Researcher: A tyrosine on one of the target's strands sits at the heart of this site, with binder side chains gathered around it. The target is holo-[acyl-carrier-protein] synthase from Pelagibacter ubique.

Target sequence: MKILGIGVDIVENIRIHKSLKNVNFIKRVFSSSEILLAKKITNKKSFYSKRFAAKEAFSKAIGTGFRENLNFKDITVINDKLGKPSFVVTDKIKKIVKKRFKISSFNFFLSISDEKKYSVAYVILQKK

Starting minibinder: SRRDRRLLAYLRELVRRYGGGVNPGVDSGLRDFVRVVADLPGHVERLARTLVDFFARVLAFAGQPMTAELIEADAARIVEIARSR

Co-folded model of the target and the binder:
Amino acid sequence: MKILGIGVDIVENIRIHKSLKNVNFIKRVFSSSEILLAKKITNKKSFYSKRFAAKEAFSKAIGTGFRENLNFKDITVINDKLGKPSFVVTDKIKKIVKKRFKISSFNFFLSISDEKKYSVAYVILQKK
Amino acid sequence: SRRDRRLLAYLRELVRRYGGGVNPGVDSGLRDFVRVVADLPGHVERLARTLVDFFARVLAFAGQPMTAELIEADAARIVEIARSR
């Protein structure tokens, strides 16, 4: 196996909280499924901050930033029943990885460190 | 700084050992981690353990699990370097 990219990002939670007052920011950054899920989350600031940090780290791990037709809302973070976060690997994401790295067999790994004032996200792109 | 350079050098060694080499995209991520440690010096133990646990999770998925002793040692070494002069 080989690690092809690592992304690390830190986000100040209050910065995201201020931006969440803008509905256009929410619609541009978060997928519809994420926005729907947020409706049943008590600490929405933390929920969104963690996802923002995760998407930033994702764009860094893949090496594109938010270029090459990759937008924030193209990246969806989901949680399992125990709360473990992961990315939805869509056909769009597969096409970008294949174009950049010439591979079709890969994994994304996600870890989020949740601090009082900050969210820190780690992403690894691994070739199988 | 010298501390940051030492930390980056150690992280590069970890990736060479476990991750199959250090390309520019990997190296950029390691530099970002070093920056986060510098920004949150009171959190270095948690940041280091999270990173090593994360590598361990990737290695376990690839059929190459780290022992608990290695995880502890690598995390402790990162902390030691991050706190040095």
């Amino acid at each position: 196996m080989k690690i092809l990219g690592i992304g690390v990002d830190i986000v100040e939670n209050i910065r995201i909280h201020k931006s969440l007052k803008n509905v256009n920011f929410i619609k541009r950054v978060f997928s519809s499924s994420e926005i729907l899920l947020a409706k049943k989350i008590t600490n929405k600031k933390s929920f969104y901050s963690k996802r923002f940090a995760a998407k930033e780290a994702f764009s860094k791990a893949i090496g594109t930033g938010f270029r090459e037709n990759l937008n924030f809302k193209d990246i969806t973070v989901i949680n399992d029943k125990l709360g473990k976060p992961s990315f939805v690997v869509t056909d769009k994401i597969k096409k970008i990885v294949k174009k950049r790295f010439k591979i079709s067999s890969f994994n994304f790994f996600l870890s989020i460190s949740d601090e009082k004032k900050y969210s820190v996200a780690y992403v690894i792109l691994q070739k199988k | 700084s010298r501390r940051d350079r030492r930390l980056l050098a150690y992280l590069r060694e970890l990736v060479r050992r476990y991750g199959g080499g250090v390309n520019p995209g990997v190296d950029s991520g390691l530099r970002d981690f070093v920056r986060v440690v510098a920004d949150l010096p009171g959190h270095v133990e948690r940041l280091a353990r999270t990173l090593v646990d994360f590598f361990a999770r990737v290695l376990a998925f690839a059929g190459q699990p780290m022992t608990a002793e290695l995880i502890e040692a690598d995390a402790a070494r990162i902390v030691e370097i991050a706190r040095s002069r």

How do they fit together?

Modeller: All structures and outcomes here are computed predictions, so real binding may differ. The binder's second and third helices lie across the target's largely hydrophobic strands, with binder Phe33, Thr50, Leu51 and Phe54 against that tyrosine, Tyr122. Salt bridges join binder Asp32 to target Lys60 and binder Arg46 to target Glu115.

Researcher: What does F55V do in the binder's third helix?

Modeller: Computed binding is about unchanged, so the start remains the current lead. Phenylalanine rests against target Ile3, Ile6 and Ile124, while valine finds no lasting partner. Binder Arg46 gains a hydrogen bond to the backbone of target Asp114, which may compensate.

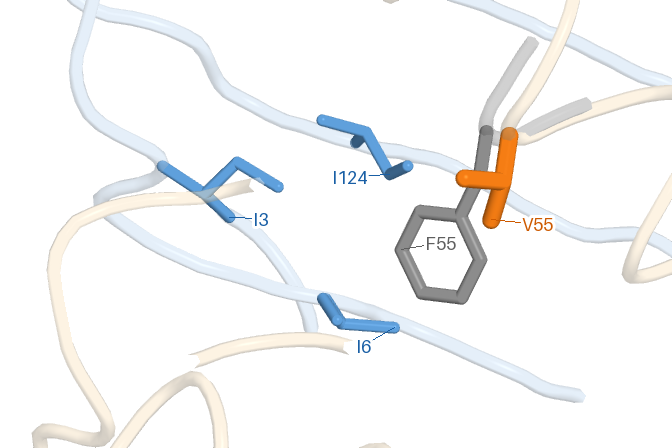
F55V beside target Ile3, Ile6 and Ile124, with the old side chain gray, the new one orange and target residues blue. Throughout, dashed lines are the polar contacts of just the one model drawn; the text counts only contacts that most of the models share.

Researcher: And L47M/F61Q, in the same helix?

Modeller: The predicted effect is neutral. Methionine gives up leucine's contact with target Val120 and only grazes Tyr122. Glutamine keeps target Phe109 but loses Asn107, suggesting that position 61 can manage without a ring.

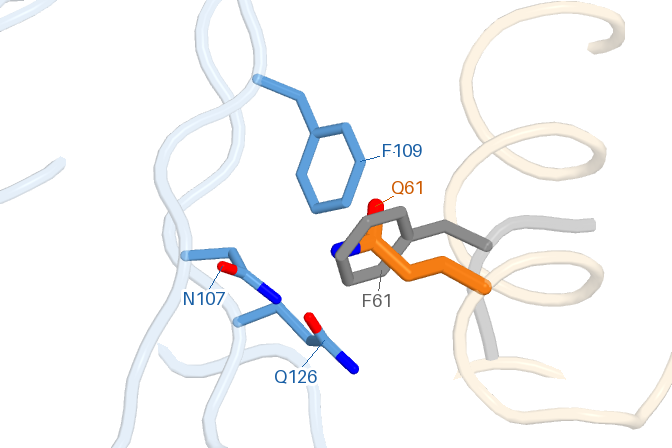
F61Q with target Asn107, Phe109 and Gln126.

Researcher: How about L40G/V58A, in a loop and the third helix?

Modeller: Computed binding goes down sharply. Leu40 covers target Ile10 and Tyr118, whereas glycine hardly reaches Ile10. Ala58 trades valine's packing against target Phe109 and Ile124 for Ile3 and a backbone hydrogen bond with Gln126. Binder Arg46 also loses its salt bridge. This mutant cannot separate the two changes.

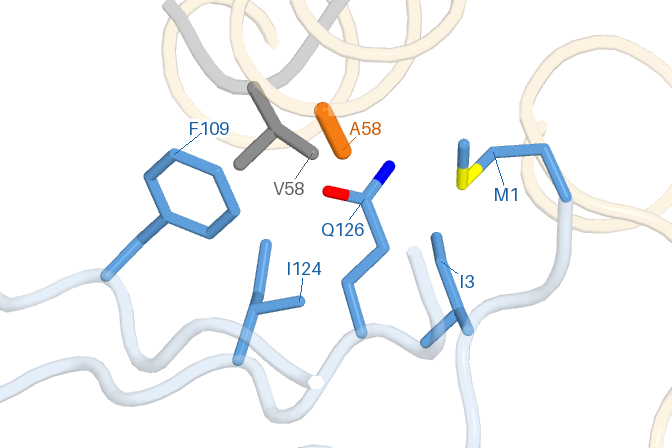
V58A with target Ile3, Phe109, Ile124 and Gln126.

Researcher: What about D32R/V58A?

Modeller: It scores far below the current lead. The binder has no reliable placement, so its new contacts are unknown. Arginine would put a positive charge from the second helix near target Lys60, which may repel it, though V58A is common to this drop and the previous one.

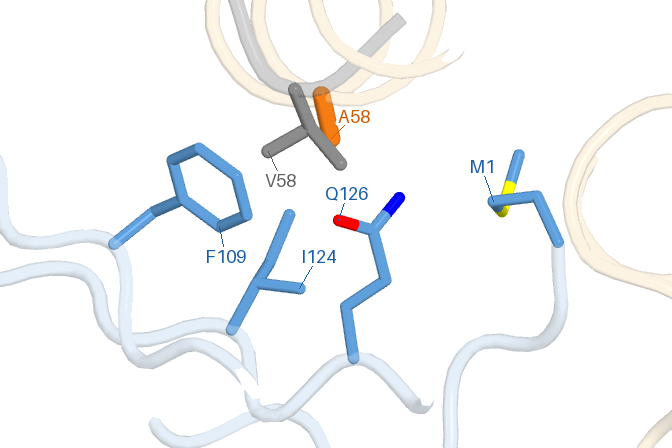
V58A with target Met1, Phe109, Ile124 and Gln126.

Researcher: How does R46T/L51Y fare in the third helix?

Modeller: It is expected to hurt badly. Short, uncharged threonine cannot replace arginine's salt bridge to target Glu115. Tyr51 meets target Tyr122 as leucine does, but the bridge from binder Asp32 to target Lys60 disappears too. Either change could be responsible.

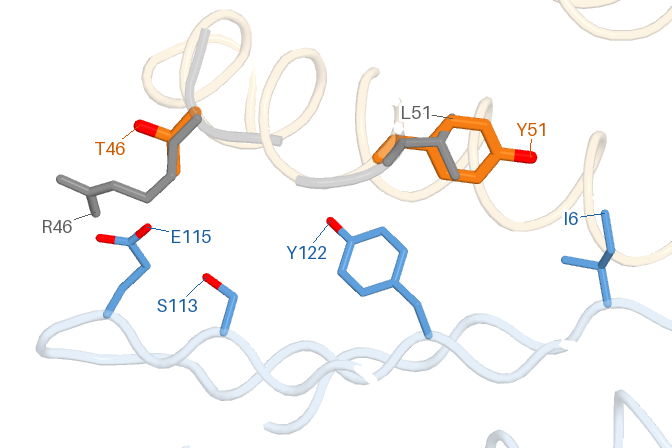
R46T/L51Y with target Ile6, Ser113, Glu115 and Tyr122.

Researcher: And G19V/V58T, which involves the first helix?

Modeller: The predicted effect is negative. Val19 leans on target Ile3 in place of glycine's backbone hydrogen bond, and binder Asp32 loses its salt bridge. Thr58 retains target Phe109 and Ile124 and adds a backbone hydrogen bond with Gln126, but its hydroxyl may suit that oily patch poorly.

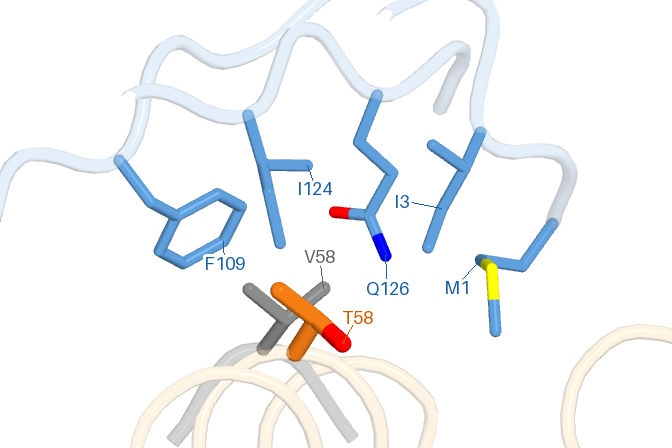
V58T with target Phe109, Ile124 and Gln126.

Researcher: What happens with T50L/F61V?

Modeller: Computed binding goes up, and this mutant becomes the current lead. Position 50 still lies against target Tyr122, now with a nonpolar side chain. Val61 keeps target Phe109 and lets go of Asn107. These contacts do not reveal why the pair helps.

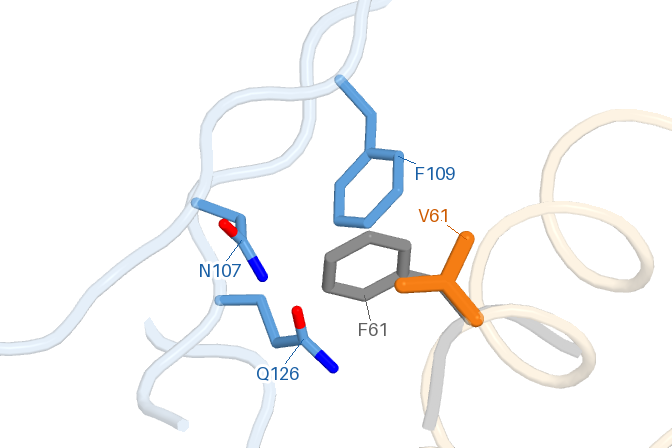
F61V with target Asn107, Phe109 and Gln126.

Researcher: From there, what does G29I/R46Y do?

Modeller: It is far inferior by the score, with no dependable bound arrangement. Gly29, in the second helix, skims target Ile6 and Val8, so isoleucine may lack room. Tyrosine also removes the charge that pairs with target Glu115.

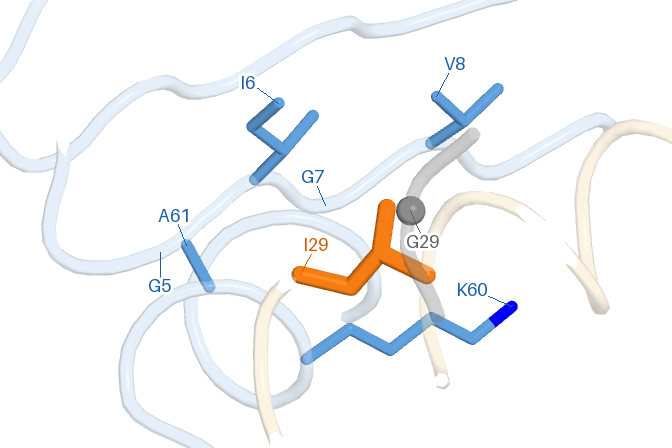
G29I with target Ile6, Gly7, Val8 and Lys60.

Researcher: And D32V/F54Y?

Modeller: The predicted effect is strongly negative, and the binder's placement is again uncertain. Valine cannot form a salt bridge with target Lys60. Phe54 nestles among target residues including Phe109, Tyr122 and Ile124, where an added hydroxyl might be costly to bury. Neither explanation is isolated here.

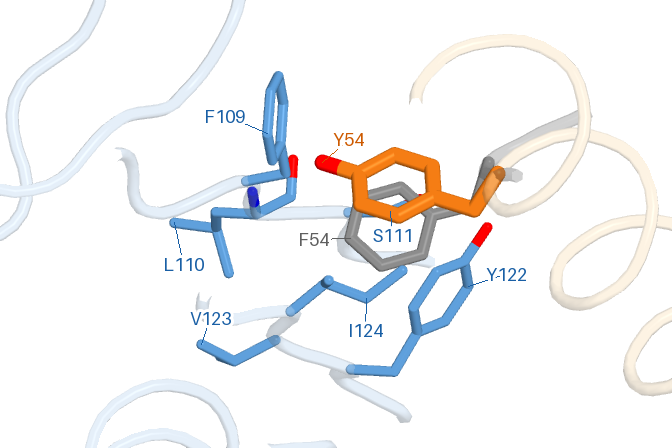
F54Y with target Phe109, Ser111, Tyr122 and Ile124.

Researcher: What about G19L alone?

Modeller: It scores slightly above the current lead and is carried forward. Leucine only brushes target Met1, Ile3 and Ile124, and glycine's backbone bond to Ile3 is lost. However, binder Asn23 moves its hydrogen bond from the backbone of target Leu4 to that of Ile3, and binder Gly25 gains a backbone bond with target Ile6. The small benefit may come from this rearrangement.

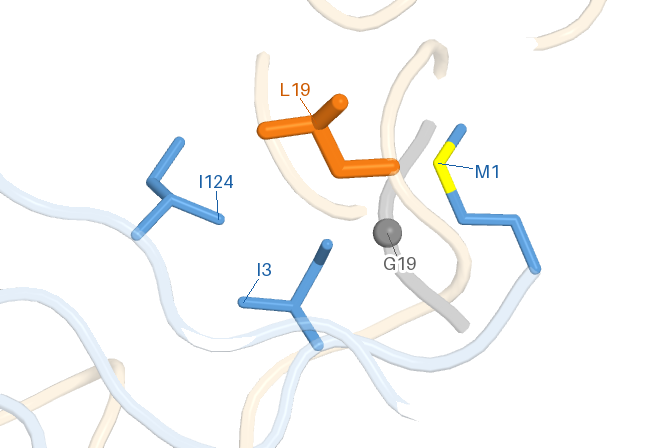
G19L with target Met1, Ile3 and Ile124.

Researcher: How does L50T/F54L compare?

Modeller: It is expected to help, and becomes the current lead. The restored Thr50 keeps target Tyr122 but loses Ser113. Leu54 holds target Phe109, Ser111, Tyr122 and Ile124 while releasing Leu110 and Val123. Binder Arg57 gains a hydrogen bond to target Ser111, and binder Val58 regains target Ile124. Perhaps the smaller side chains let the helix settle better.

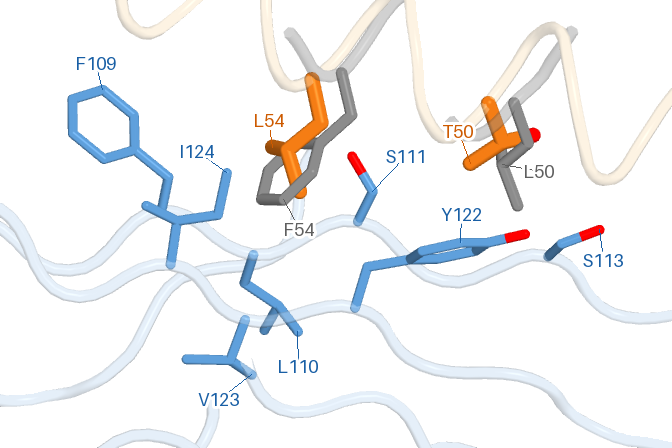
L50T/F54L with target Phe109, Ser111, Ser113, Tyr122 and Ile124.

Researcher: What does T50W/V61S do?

Modeller: It scores about level with the current lead, which stays. Tryptophan reaches beyond target Tyr122 to Ser113 and Glu115, and serine still meets target Phe109. Binder Arg57 loses its bond to target Ser111. The wider coverage brings no net predicted gain in this pairing.

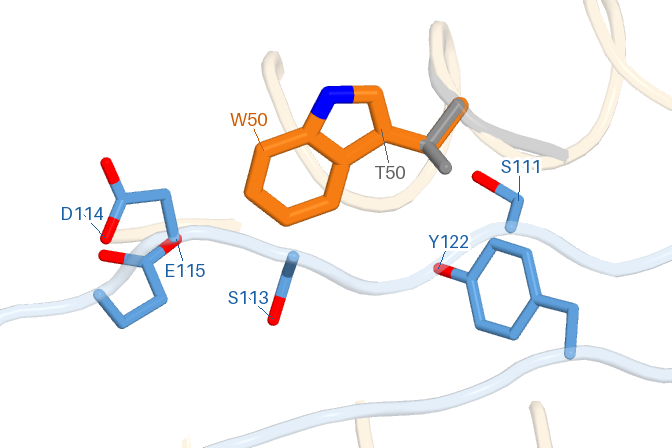
T50W with target Ser113, Glu115 and Tyr122.

Researcher: And V26I/L51M, in the second and third helices?

Modeller: Computed binding hardly moves. Ile26 keeps target Ile3 and Ile6 but loses Gly5, while Met51 takes over leucine's contact with target Tyr122. Both remain hydrophobic, which probably explains the tolerance.

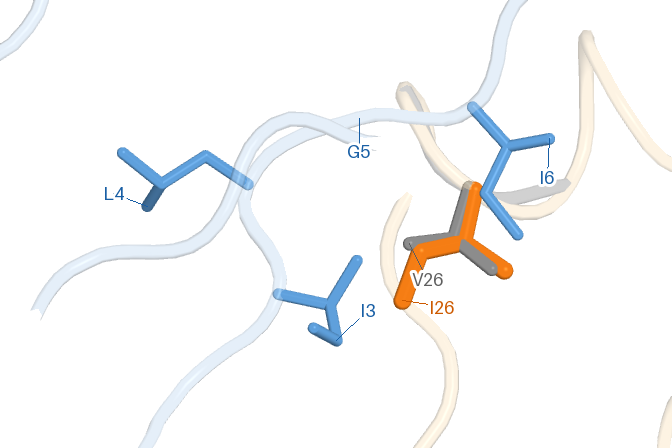
V26I with target Ile3, Leu4, Gly5 and Ile6.

Researcher: How about V26L/H43R?

Modeller: This mutant is inferior by the score. Leu26 adds target Leu4 to valine's contacts, and Arg43, in the loop, adds a salt bridge where histidine simply touches target Glu115. Yet hydrogen bonds vanish between binder Gly25 and target Ile6, and between binder Arg57 and target Ser111. Leucine's shape may push the neighbouring backbone off the strand, though arginine could contribute.

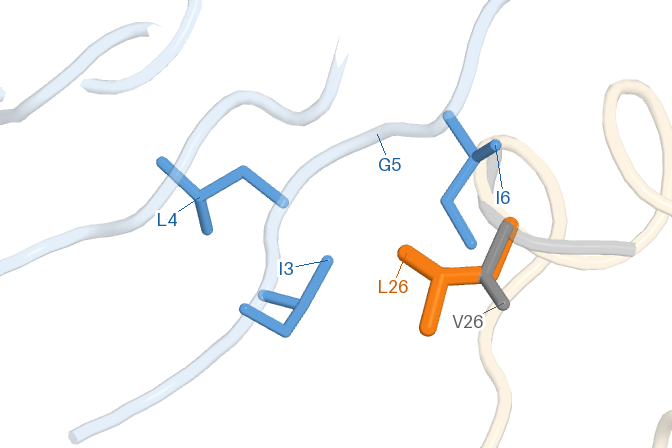
V26L with target Ile3, Leu4, Gly5 and Ile6.

Researcher: What happens with H43F/L51A?

Modeller: It is expected to make little difference. Phe43 stays against target Glu115, and even alanine at 51 reaches target Tyr122. Binder Asp32 and Arg46 lose their salt bridges, perhaps offset by gains such as a hydrogen bond from binder Thr50 to target Ser113. Losing those bridges therefore need not lower computed binding.

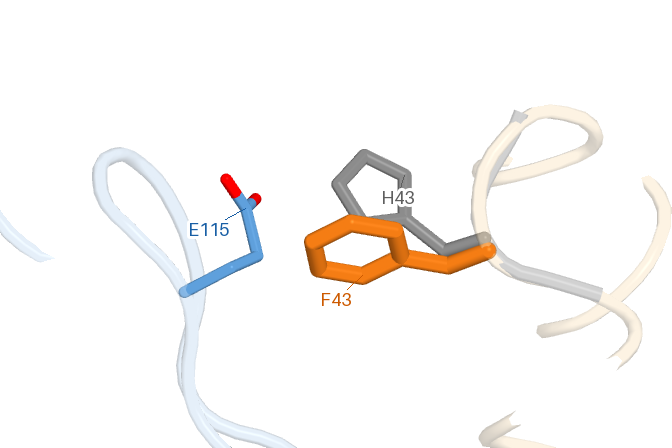
H43F with target Glu115.

Researcher: And L40G/Q64L, both in loops?

Modeller: The predicted effect is roughly nil. Position 64 has no stable target partner either way. Gly40 loses most of leucine's packing, but binder Pro41 moves against target Tyr118, and binder Gly42 and His43 form backbone hydrogen bonds with it. The loop seems able to adapt, which casts suspicion on V58A in L40G/V58A, although the background differs.

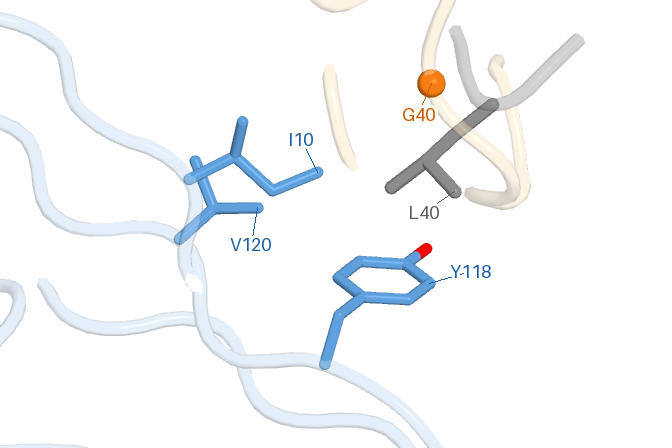
L40G with target Ile10, Tyr118 and Val120.

Researcher: What does G29M do by itself?

Modeller: Computed binding goes down steeply. Methionine presses on target Ile6, Gly7 and Lys60, where glycine makes only light contact with the strand. Binder Gly25 loses its backbone bond to target Ile6, and binder Val26 loses target Ile3 and Gly5. Bulk here probably wedges the helix away, which also fits G29I/R46Y.

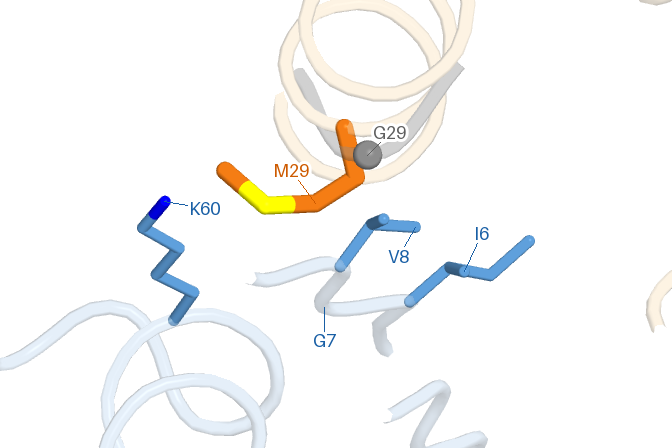
G29M with target Ile6, Gly7, Val8 and Lys60.

Researcher: How does L40V fare?

Modeller: It is comparable to the current lead by the score. Valine preserves leucine's contacts with target Ile10 and Tyr118, so a shorter hydrophobic side chain appears sufficient.

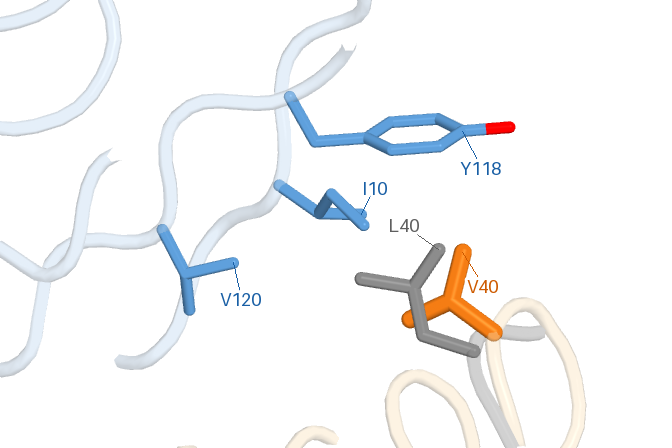
L40V with target Ile10, Tyr118 and Val120.

Researcher: And L40G/V61A?

Modeller: Computed binding stays about the same. Gly40 scarcely meets target Ile10, but binder Pro41 covers both Ile10 and Tyr118, apparently standing in for leucine. Ala61 maintains valine's contact with target Phe109.

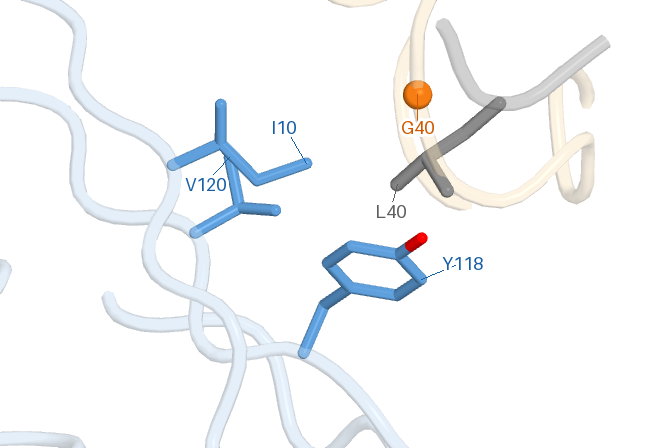
L40G with target Ile10, Tyr118 and Val120.

Researcher: Which design comes out best overall?

Modeller: The one reached with L50T/F54L. It scores far above the start, and its interface is confidently predicted. Since position 50 returns to threonine, its net changes are G19L/F54L/F61V.

Its sequence: SRRDRRLLAYLRELVRRYLGGVNPGVDSGLRDFVRVVADLPGHVERLARTLVDLFARVLAVAGQPMTAELIEADAARIVEIARSR

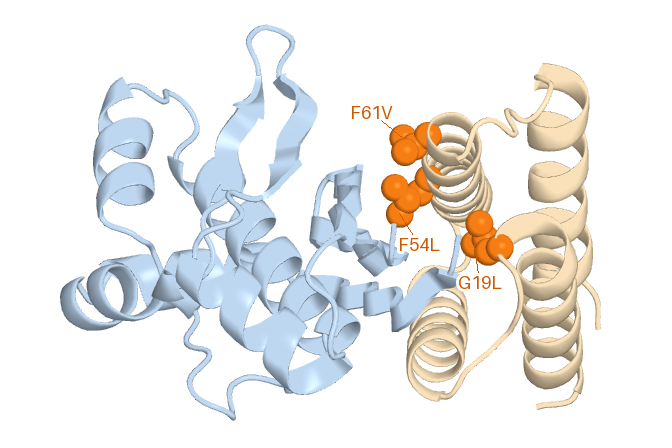
The whole final complex, with the target pale blue, the binder pale orange and the side chains of G19L/F54L/F61V as orange spheres.

Researcher: So what does this target want from a binder?

Modeller: The predictions favor hydrophobic side chains of moderate size over target Phe109, Tyr122 and Ile124. The best design uses Leu54, Val58 and Val61 there, with Phe33, Thr50 and Leu51 around the tyrosine. Along the target's first strand, they favor a close approach: glycine at binder position 29, valine or isoleucine at 26, and Gly25 within backbone bonding reach of target Ile6. Leucine at binder position 19 adds a slight predicted benefit.

Binder Asp32 and Arg46 are worth keeping opposite target Lys60 and Glu115. Every mutant replacing either scores far lower, though each carries another change and the bridges themselves can lapse without penalty. Binder positions 40, 50 and 61 accept varied side chains.

The clearest thing to avoid is bulk at position 29. On the weaker evidence of paired changes, the predictions also disfavor alanine or threonine at 58, tyrosine at 51 or 54, and leucine at 26. Overall, they favor a close fit against the strands over simply adding contacts.